Researcher: The target is a response regulator receiver protein from Allomuricauda: MEKTIILVDDDPTFNWVSSKLIQKVSPDLKVKEFSNGRMALDFLQDNFNEKDHYTILLDINMPEMNGWEFMDAIEKSDWANSKSISVYIVSSSTDPSDMETARTYGLIKDYLQKPLNFDVVTDIVSQQ

The starting design is a 79-residue minibinder: MARMSRRSRRRRRRLRRRLRAARRVARRRRLSDKVRRRLLRILRILLAILDSADDSDDSDDDLDWILDMIIDVLRMINQ

A model of the two together, with the target as the first chain:
Amino acid sequence: MEKTIILVDDDPTFNWVSSKLIQKVSPDLKVKEFSNGRMALDFLQDNFNEKDHYTILLDINMPEMNGWEFMDAIEKSDWANSKSISVYIVSSSTDPSDMETARTYGLIKDYLQKPLNFDVVTDIVSQQ
Amino acid sequence: MARMSRRSRRRRRRLRRRLRAARRVARRRRLSDKVRRRLLRILRILLAILDSADDSDDSDDDLDWILDMIIDVLRMINQ
Repeated sequence: MEKTIILVDDDPTFNWVSSKLIQKVSPDLKVKEFSNGRMALDFLQDNFNEKDHYTILLDINMPEMNGWEFMDAIEKSDWANSKSISVYIVSSSTDPSDMETARTYGLIKDYLQKPLNFDVVTDIVSQQ
Repeated sequence: MARMSRRSRRRRRRLRRRLRAARRVARRRRLSDKVRRRLLRILRILLAILDSADDSDDSDDDLDWILDMIIDVLRMINQ
């Protein structure tokens, strides 16, 4: 069983800092970074292993495929399920409607504010 | 506040001073606008991590990591 963190955010600085933070908290986790939802979805479609777990840290506002479009695609897929996939929204948005929209997706575990910190990452890792 | 030790508060103050100093270096150094914006954004994120509202006493390892990240930024500035 392998555990992978999927960072999906169009901000390369956020991805770089967040990857460093995740690897500090849990050096054994694989971290994959994608700049949009389409690339992340293509990776999962091509590489999904039902014996592994994927934790997706997902931005909302991205070009190509935004976070909600990504969630719609994941929920239509045959391979995604709550045993193999956990999603956390990671956003700067404080809009209550975004938080409410996140609640409509069963795979979304939580809505988190940017930036990630030590305590939040520790909690995410411990929930796997 | 009651959760933080005096030693932890001193370490955090020193790290904030180092972050502010690194920001001043990044602003003054002759860098491209793209590189400068990236380095300043990294430093802003590190400050936010250090100043998180939900922080209890951070371990020495967590604060050491922030220091290591500051050193990495300073190396990028000097490239």

How does it sit on the target?

Modeller: All the structures and binding effects here are computed, not measured in a laboratory. On the binder's second helix, Arg41 forms a salt bridge with target Asp11, while Ile42 and Ile45 cover target Thr13, Trp16 and Val17. Further along, Ala48, Ile49 and Ser52 meet target Pro115, Phe118 and Asn117, respectively.

On its third helix, Asp62, Trp65 and Ile66 gather around target Phe118, with Trp65 also reaching target Lys20, Leu21 and Lys24. Binder Met69 and Met76 lie against target Trp16.

Researcher: What happens if the binder takes alanine 48 to asparagine, serine 52 to proline and methionine 69 to leucine?

Modeller: That variant ranks far lower than the start. It has no reliable pose, so its contacts are unknown. Proline cannot supply serine's hydrogen bond to target Asn117 and may distort the helix, but the changes facing target Pro115, Trp16 and Lys20 could also matter.

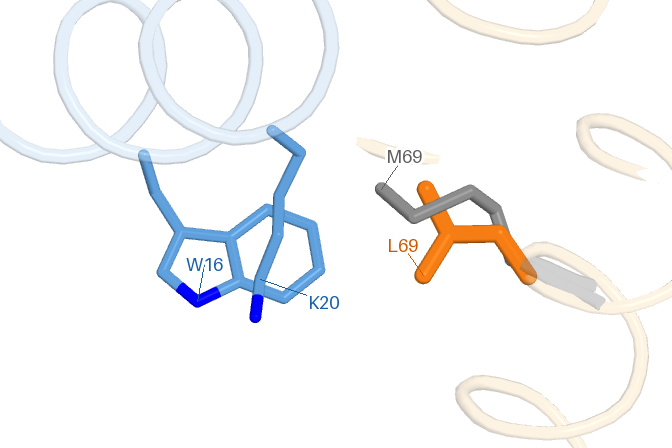
Methionine 69 to leucine, with the old side chain gray, the new one orange, and target Trp16 and Lys20 blue. These views use one predicted model apiece and draw its polar contacts as dashes; the text counts only contacts that most of the models share.

Researcher: And arginine 41 to lysine, isoleucine 49 to methionine and aspartate 54 to glutamate?

Modeller: Predicted affinity falls sharply, and the binder cannot be placed with confidence. These substitutions look conservative, yet they alter both the partner of target Asp11 and a side chain against target Phe118. Shape may count here as well as charge and hydrophobicity.

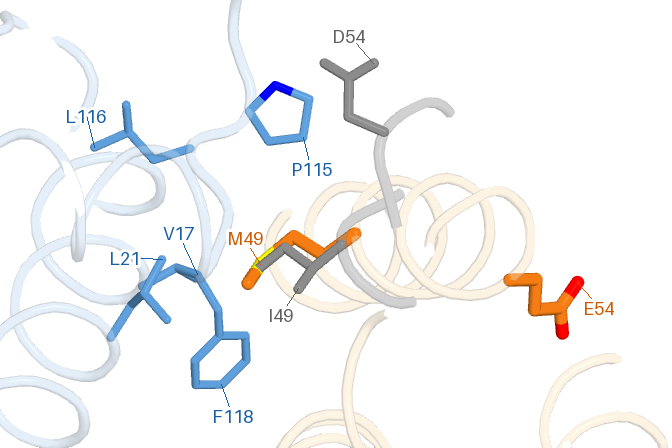
Isoleucine 49 to methionine and aspartate 54 to glutamate, with target Val17, Pro115 and Phe118.

Researcher: What about aspartate 62 to glutamine alone?

Modeller: It ranks far higher and becomes the incumbent, the design that further substitutions build on. Both side chains lie against target Phe118, and binder Ile45 now also reaches target Pro115. A neutral amide is probably easier to bury beside an aromatic ring than a carboxylate, which holds water tightly.

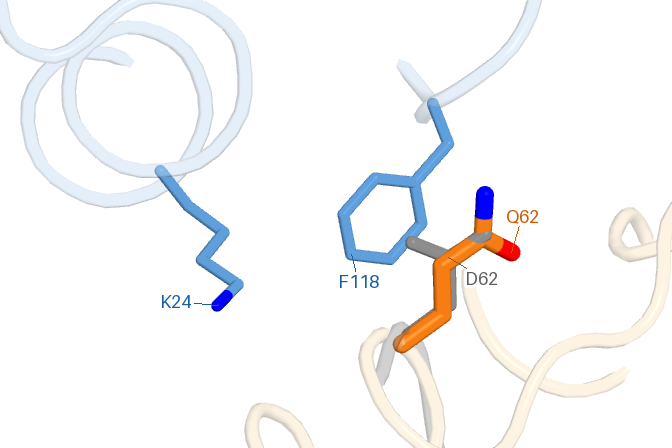
Aspartate 62 to glutamine, with target Lys24 and Phe118.

Researcher: How about arginine 41 to leucine, glutamine 62 to isoleucine and methionine 69 to isoleucine?

Modeller: The combination is predicted to weaken binding greatly, with no dependable pose. Leucine cannot form the salt bridge to target Asp11, and branched isoleucines may fit poorly where flexible chains meet target Phe118 and Trp16. These effects cannot be separated.

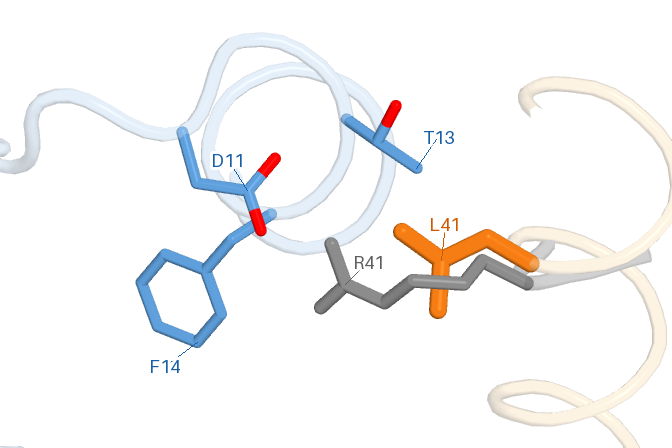
Arginine 41 to leucine, with target Asp11, Thr13 and Phe14.

Researcher: What does aspartate 54 to arginine do?

Modeller: Predicted affinity is much lower. Neither side chain at this loop position holds a steady contact with the target. Elsewhere, binder Asp58 comes near the similarly negative target Asp119, and binder Met76 leaves target Trp16. The effect may be indirect, since local contacts don't explain it.

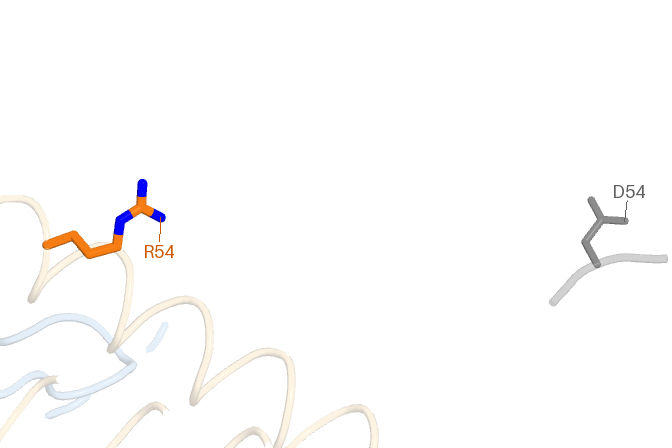
Aspartate 54 to arginine, with the old binder laid onto the new pose and no target residue close enough to draw.

Researcher: And arginine 38 to glutamate, arginine 41 to valine and isoleucine 42 to leucine?

Modeller: This ranks far below the incumbent, and the pose shifts. Binder Arg38 rests on target Thr13, whereas glutamate only grazes that residue and neighbouring Pro12. Val41 keeps target Thr13 but loses the bridge to Asp11, while Leu42 still covers target Trp16 and Val17 and adds Thr13. Losing positive charge near the target's aspartate is a plausible cost.

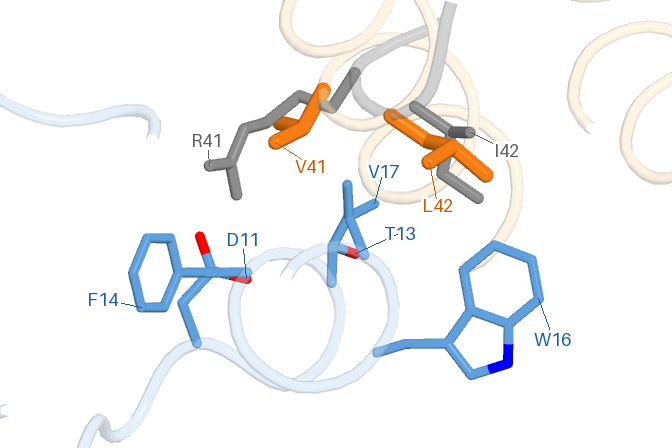
Isoleucine 42 to leucine and arginine 41 to valine, with target Asp11, Thr13, Trp16 and Val17.

Researcher: What about arginine 41 to proline, isoleucine 42 to lysine and isoleucine 45 to leucine?

Modeller: Predicted affinity falls steeply. The bridge to target Asp11 disappears, Lys42 keeps target Trp16 but loses Val17, and binder Met76 comes off Trp16. Binder Leu45 retains the old contacts and adds target Thr13. Proline within a helix and a charge on a hydrophobic patch are both likely liabilities.

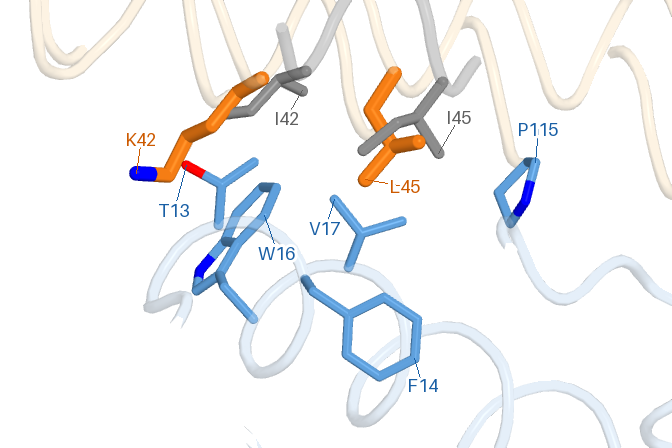
Isoleucine 45 to leucine and isoleucine 42 to lysine, with target Thr13, Trp16, Val17 and Pro115.

Researcher: And aspartate 57 to proline?

Modeller: It ranks about level, so the incumbent stays. Neither residue engages the target steadily, and a loop generally accommodates proline more easily than a helix does.

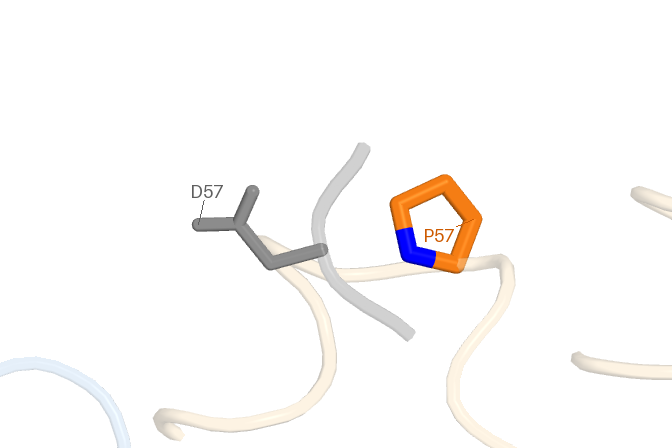
Aspartate 57 to proline, with the old binder laid onto the new pose and no target residue near enough to show.

Researcher: How do isoleucine 45 to alanine, serine 52 to aspartate and aspartate 57 to glycine fare?

Modeller: Together they are predicted to weaken binding severely, and the placement is uncertain. Alanine removes much of the side chain spanning target Val17 and Pro115, aspartate puts charge where serine meets target Asn117, and glycine may loosen the loop. Any of these could contribute.

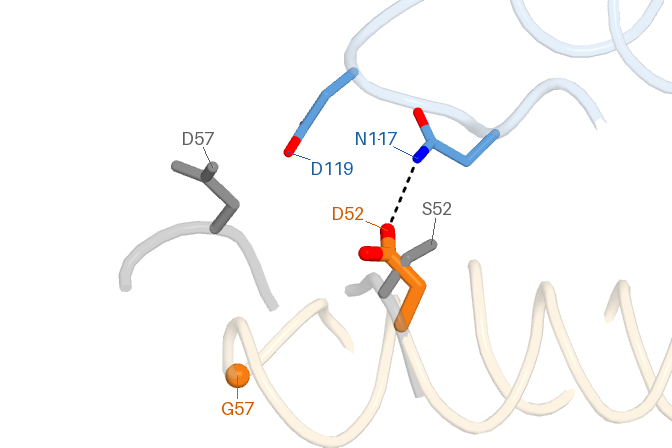
Serine 52 to aspartate and aspartate 57 to glycine, with target Asn117 and Asp119.

Researcher: And isoleucine 45 to lysine, alanine 48 to phenylalanine and aspartate 57 to glutamate?

Modeller: That ranks much lower, again without a trustworthy pose. Lysine probably suits the nonpolar target Val17 and Pro115 poorly. Alanine only brushes that proline in the incumbent, but there may still be too little room for a phenyl ring.

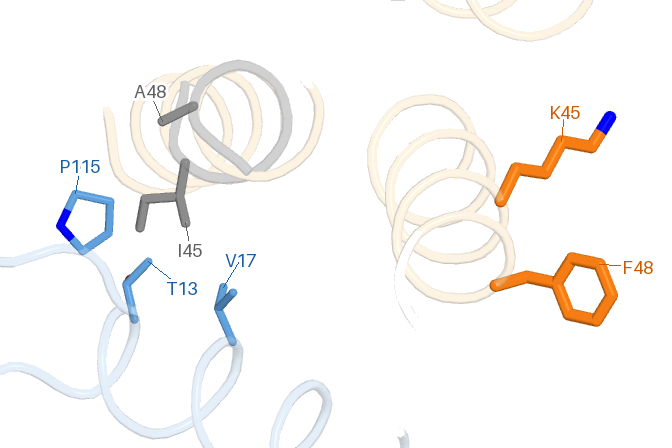
Isoleucine 45 to lysine and alanine 48 to phenylalanine, laid onto the earlier pose, with target Thr13, Val17 and Pro115.

Researcher: What about arginine 38 to lysine, aspartate 61 to lysine and glutamine 62 to arginine?

Modeller: Predicted affinity is far lower. The incumbent's Asp61 forms a salt bridge with target Lys24, which lysine forfeits. Arg62 still meets target Phe118, but binder Ile49 loses that ring, Ser52 leaves target Asn117, and Lys38 scarcely reaches target Thr13. Added positive charge near the target's lysine may unsettle the interface.

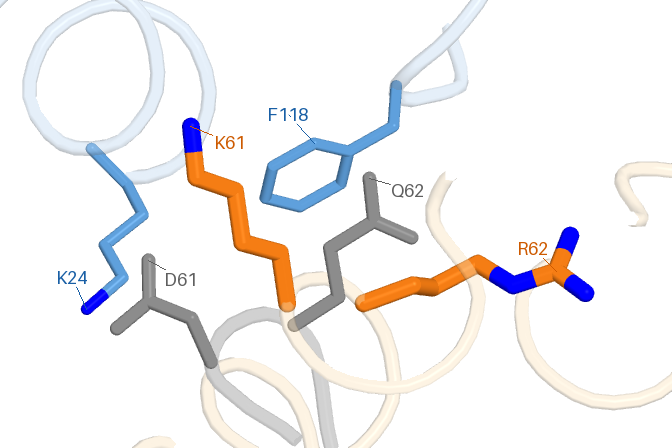
Aspartate 61 to lysine and glutamine 62 to arginine, with target Lys24 and Phe118.

Researcher: And arginine 41 to lysine, aspartate 57 to glutamine and aspartate 61 to proline?

Modeller: The variant ranks far lower, and no convincing pose emerges. The partners of target Asp11 and Lys24 both change. Lysine may not reproduce arginine's pairing geometry, while proline removes a charge and may disturb the third helix.

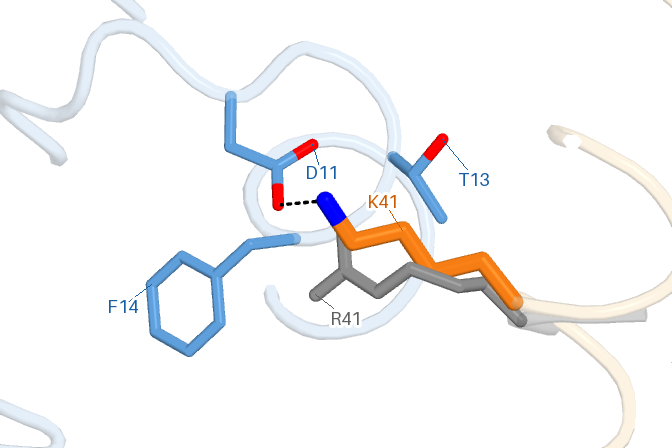
Arginine 41 to lysine, with target Asp11, Thr13 and Phe14.

Researcher: What comes of isoleucine 49 to aspartate, glutamine 62 to phenylalanine and tryptophan 65 to isoleucine?

Modeller: Predicted affinity falls a long way, with the pose unresolved. All three original residues touch target Phe118. Introducing a carboxylate and removing the broad tryptophan ring probably disrupts that cluster, and the new phenylalanine's own effect is unknown.

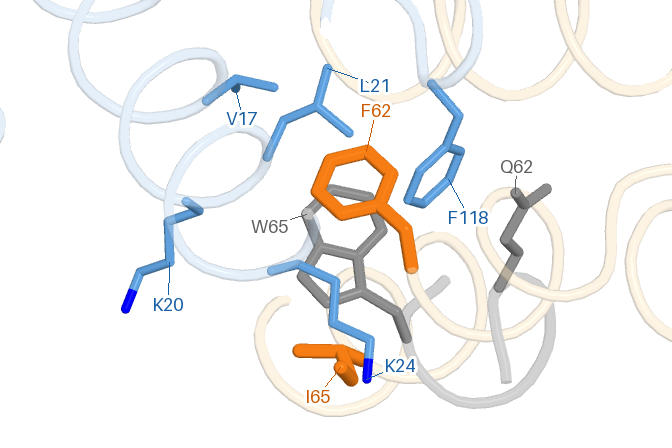
Tryptophan 65 to isoleucine and glutamine 62 to phenylalanine, laid onto the earlier pose, with target Lys20, Leu21, Lys24 and Phe118.

Researcher: And valine 35 to leucine?

Modeller: Predicted affinity is essentially unchanged, and the substitution is not kept. This second-helix position makes no lasting target contact with either side chain.

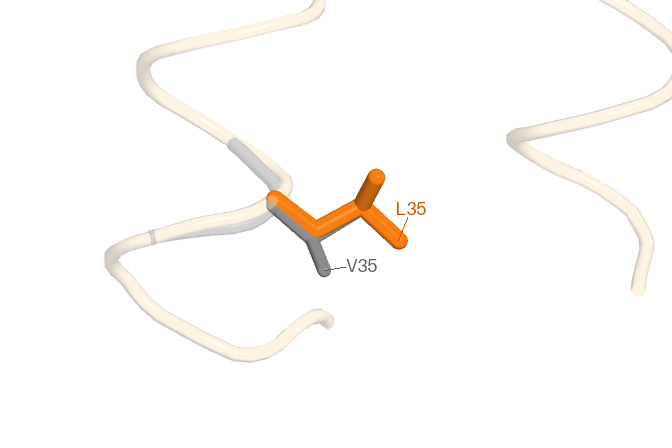
Valine 35 to leucine, with no target residue close enough to draw.

Researcher: How about arginine 38 to glutamine, aspartate 61 to tyrosine and tryptophan 65 to threonine?

Modeller: It ranks lower. Tyr61 trades the salt bridge for packing and backbone hydrogen bonds at target Lys24 and Val25. Binder Arg41 and Ile42 gain contacts with target Thr13, as does Ile66 with target Phe118. However, Thr65 misses target Lys20 and Leu21, and Gln38 only skims target Pro12 and Thr13. The lost coverage may outweigh the gains.

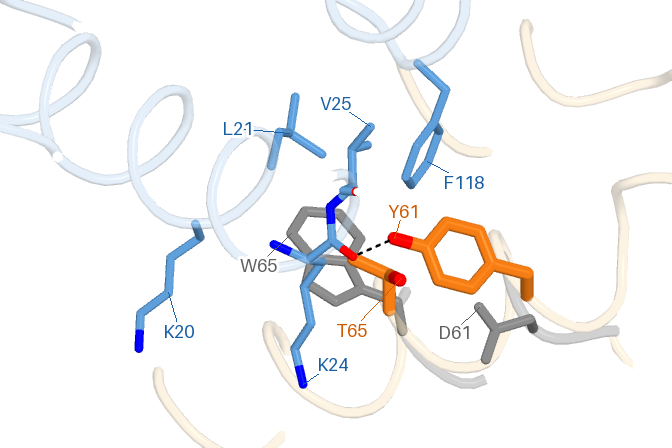
Tryptophan 65 to threonine and aspartate 61 to tyrosine, with target Lys20, Leu21, Lys24, Val25 and Phe118.

Researcher: And isoleucine 45 to methionine, aspartate 61 to serine and aspartate 72 to threonine?

Modeller: Predicted affinity rises, making this the incumbent. Met45 keeps target Val17 and exchanges Pro115 for Thr13 and Phe14. Ser61 holds target Lys24 by a hydrogen bond in place of the salt bridge, and Thr72 meets target Trp16 where aspartate had no steady partner. Binder Arg38 gains a hydrogen bond to target Thr13, Ile42 touches that threonine, and Ile66 meets target Phe118. Fuller coverage of the target helix may explain the gain, though no single substitution can be credited.

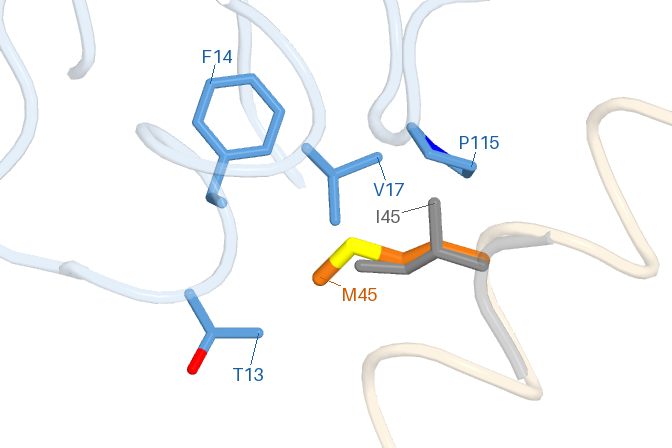
Isoleucine 45 to methionine, with target Thr13, Phe14, Val17 and Pro115.

Researcher: What about arginine 41 to asparagine, isoleucine 42 to alanine and aspartate 54 to tryptophan?

Modeller: This is predicted to weaken binding substantially. Asn41 loses the bridge to target Asp11, and Ala42 leaves target Trp16 and hardly reaches Thr13 or Val17. Binder Arg38 and Met76 also lose their contacts. Trp54 removes a negative charge near target Asp119 but finds no steady partner, so any relief appears too small to compensate.

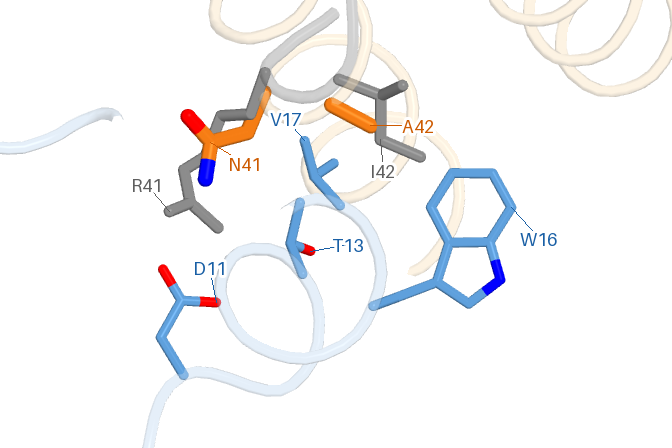
Isoleucine 42 to alanine and arginine 41 to asparagine, with target Asp11, Thr13, Trp16 and Val17.

Researcher: Which design is best overall?

Modeller: The one carrying aspartate 62 to glutamine, isoleucine 45 to methionine, aspartate 61 to serine and aspartate 72 to threonine. It ranks far higher than the start and has a confidently predicted interface. Its sequence is: MARMSRRSRRRRRRLRRRLRAARRVARRRRLSDKVRRRLLRILRMLLAILDSADDSDDSDSQLDWILDMIITVLRMINQ

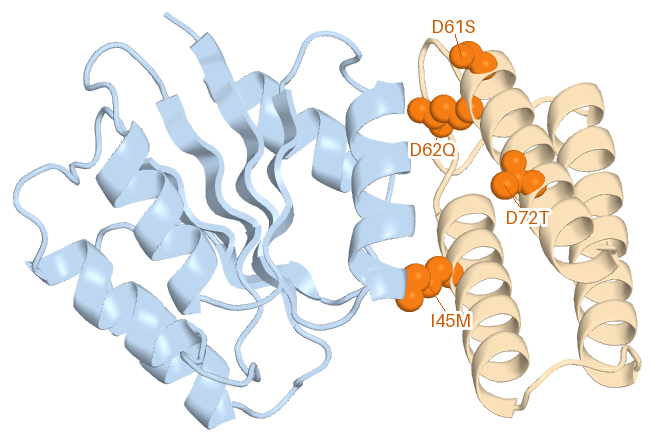
The whole final complex, with the target pale blue, the binder pale orange and side chains that differ from the start as orange spheres.

Researcher: So what does this target want from a binder?

Modeller: The predictions favor a hydrophobic face with polar partners around it. On the binder, that means Ile42 and Met45 over the target helix around Val17, Ile49 and Ile66 at target Phe118, and a broad Trp65 reaching target Lys20 and Leu21. Binder Met69, Thr72 and Met76 cover target Trp16. Around these, Arg41 pairs with target Asp11, Arg38 with target Thr13 and Ser61 with target Lys24. The clearest preference is glutamine over aspartate at binder position 62.

The predictions disfavor arginine at binder position 54. They also disfavor variants that replace Arg41, shrink or charge the hydrophobic positions, add positive charge near target Lys24, or put proline in the contacting helices, although those lessons rest on combined substitutions.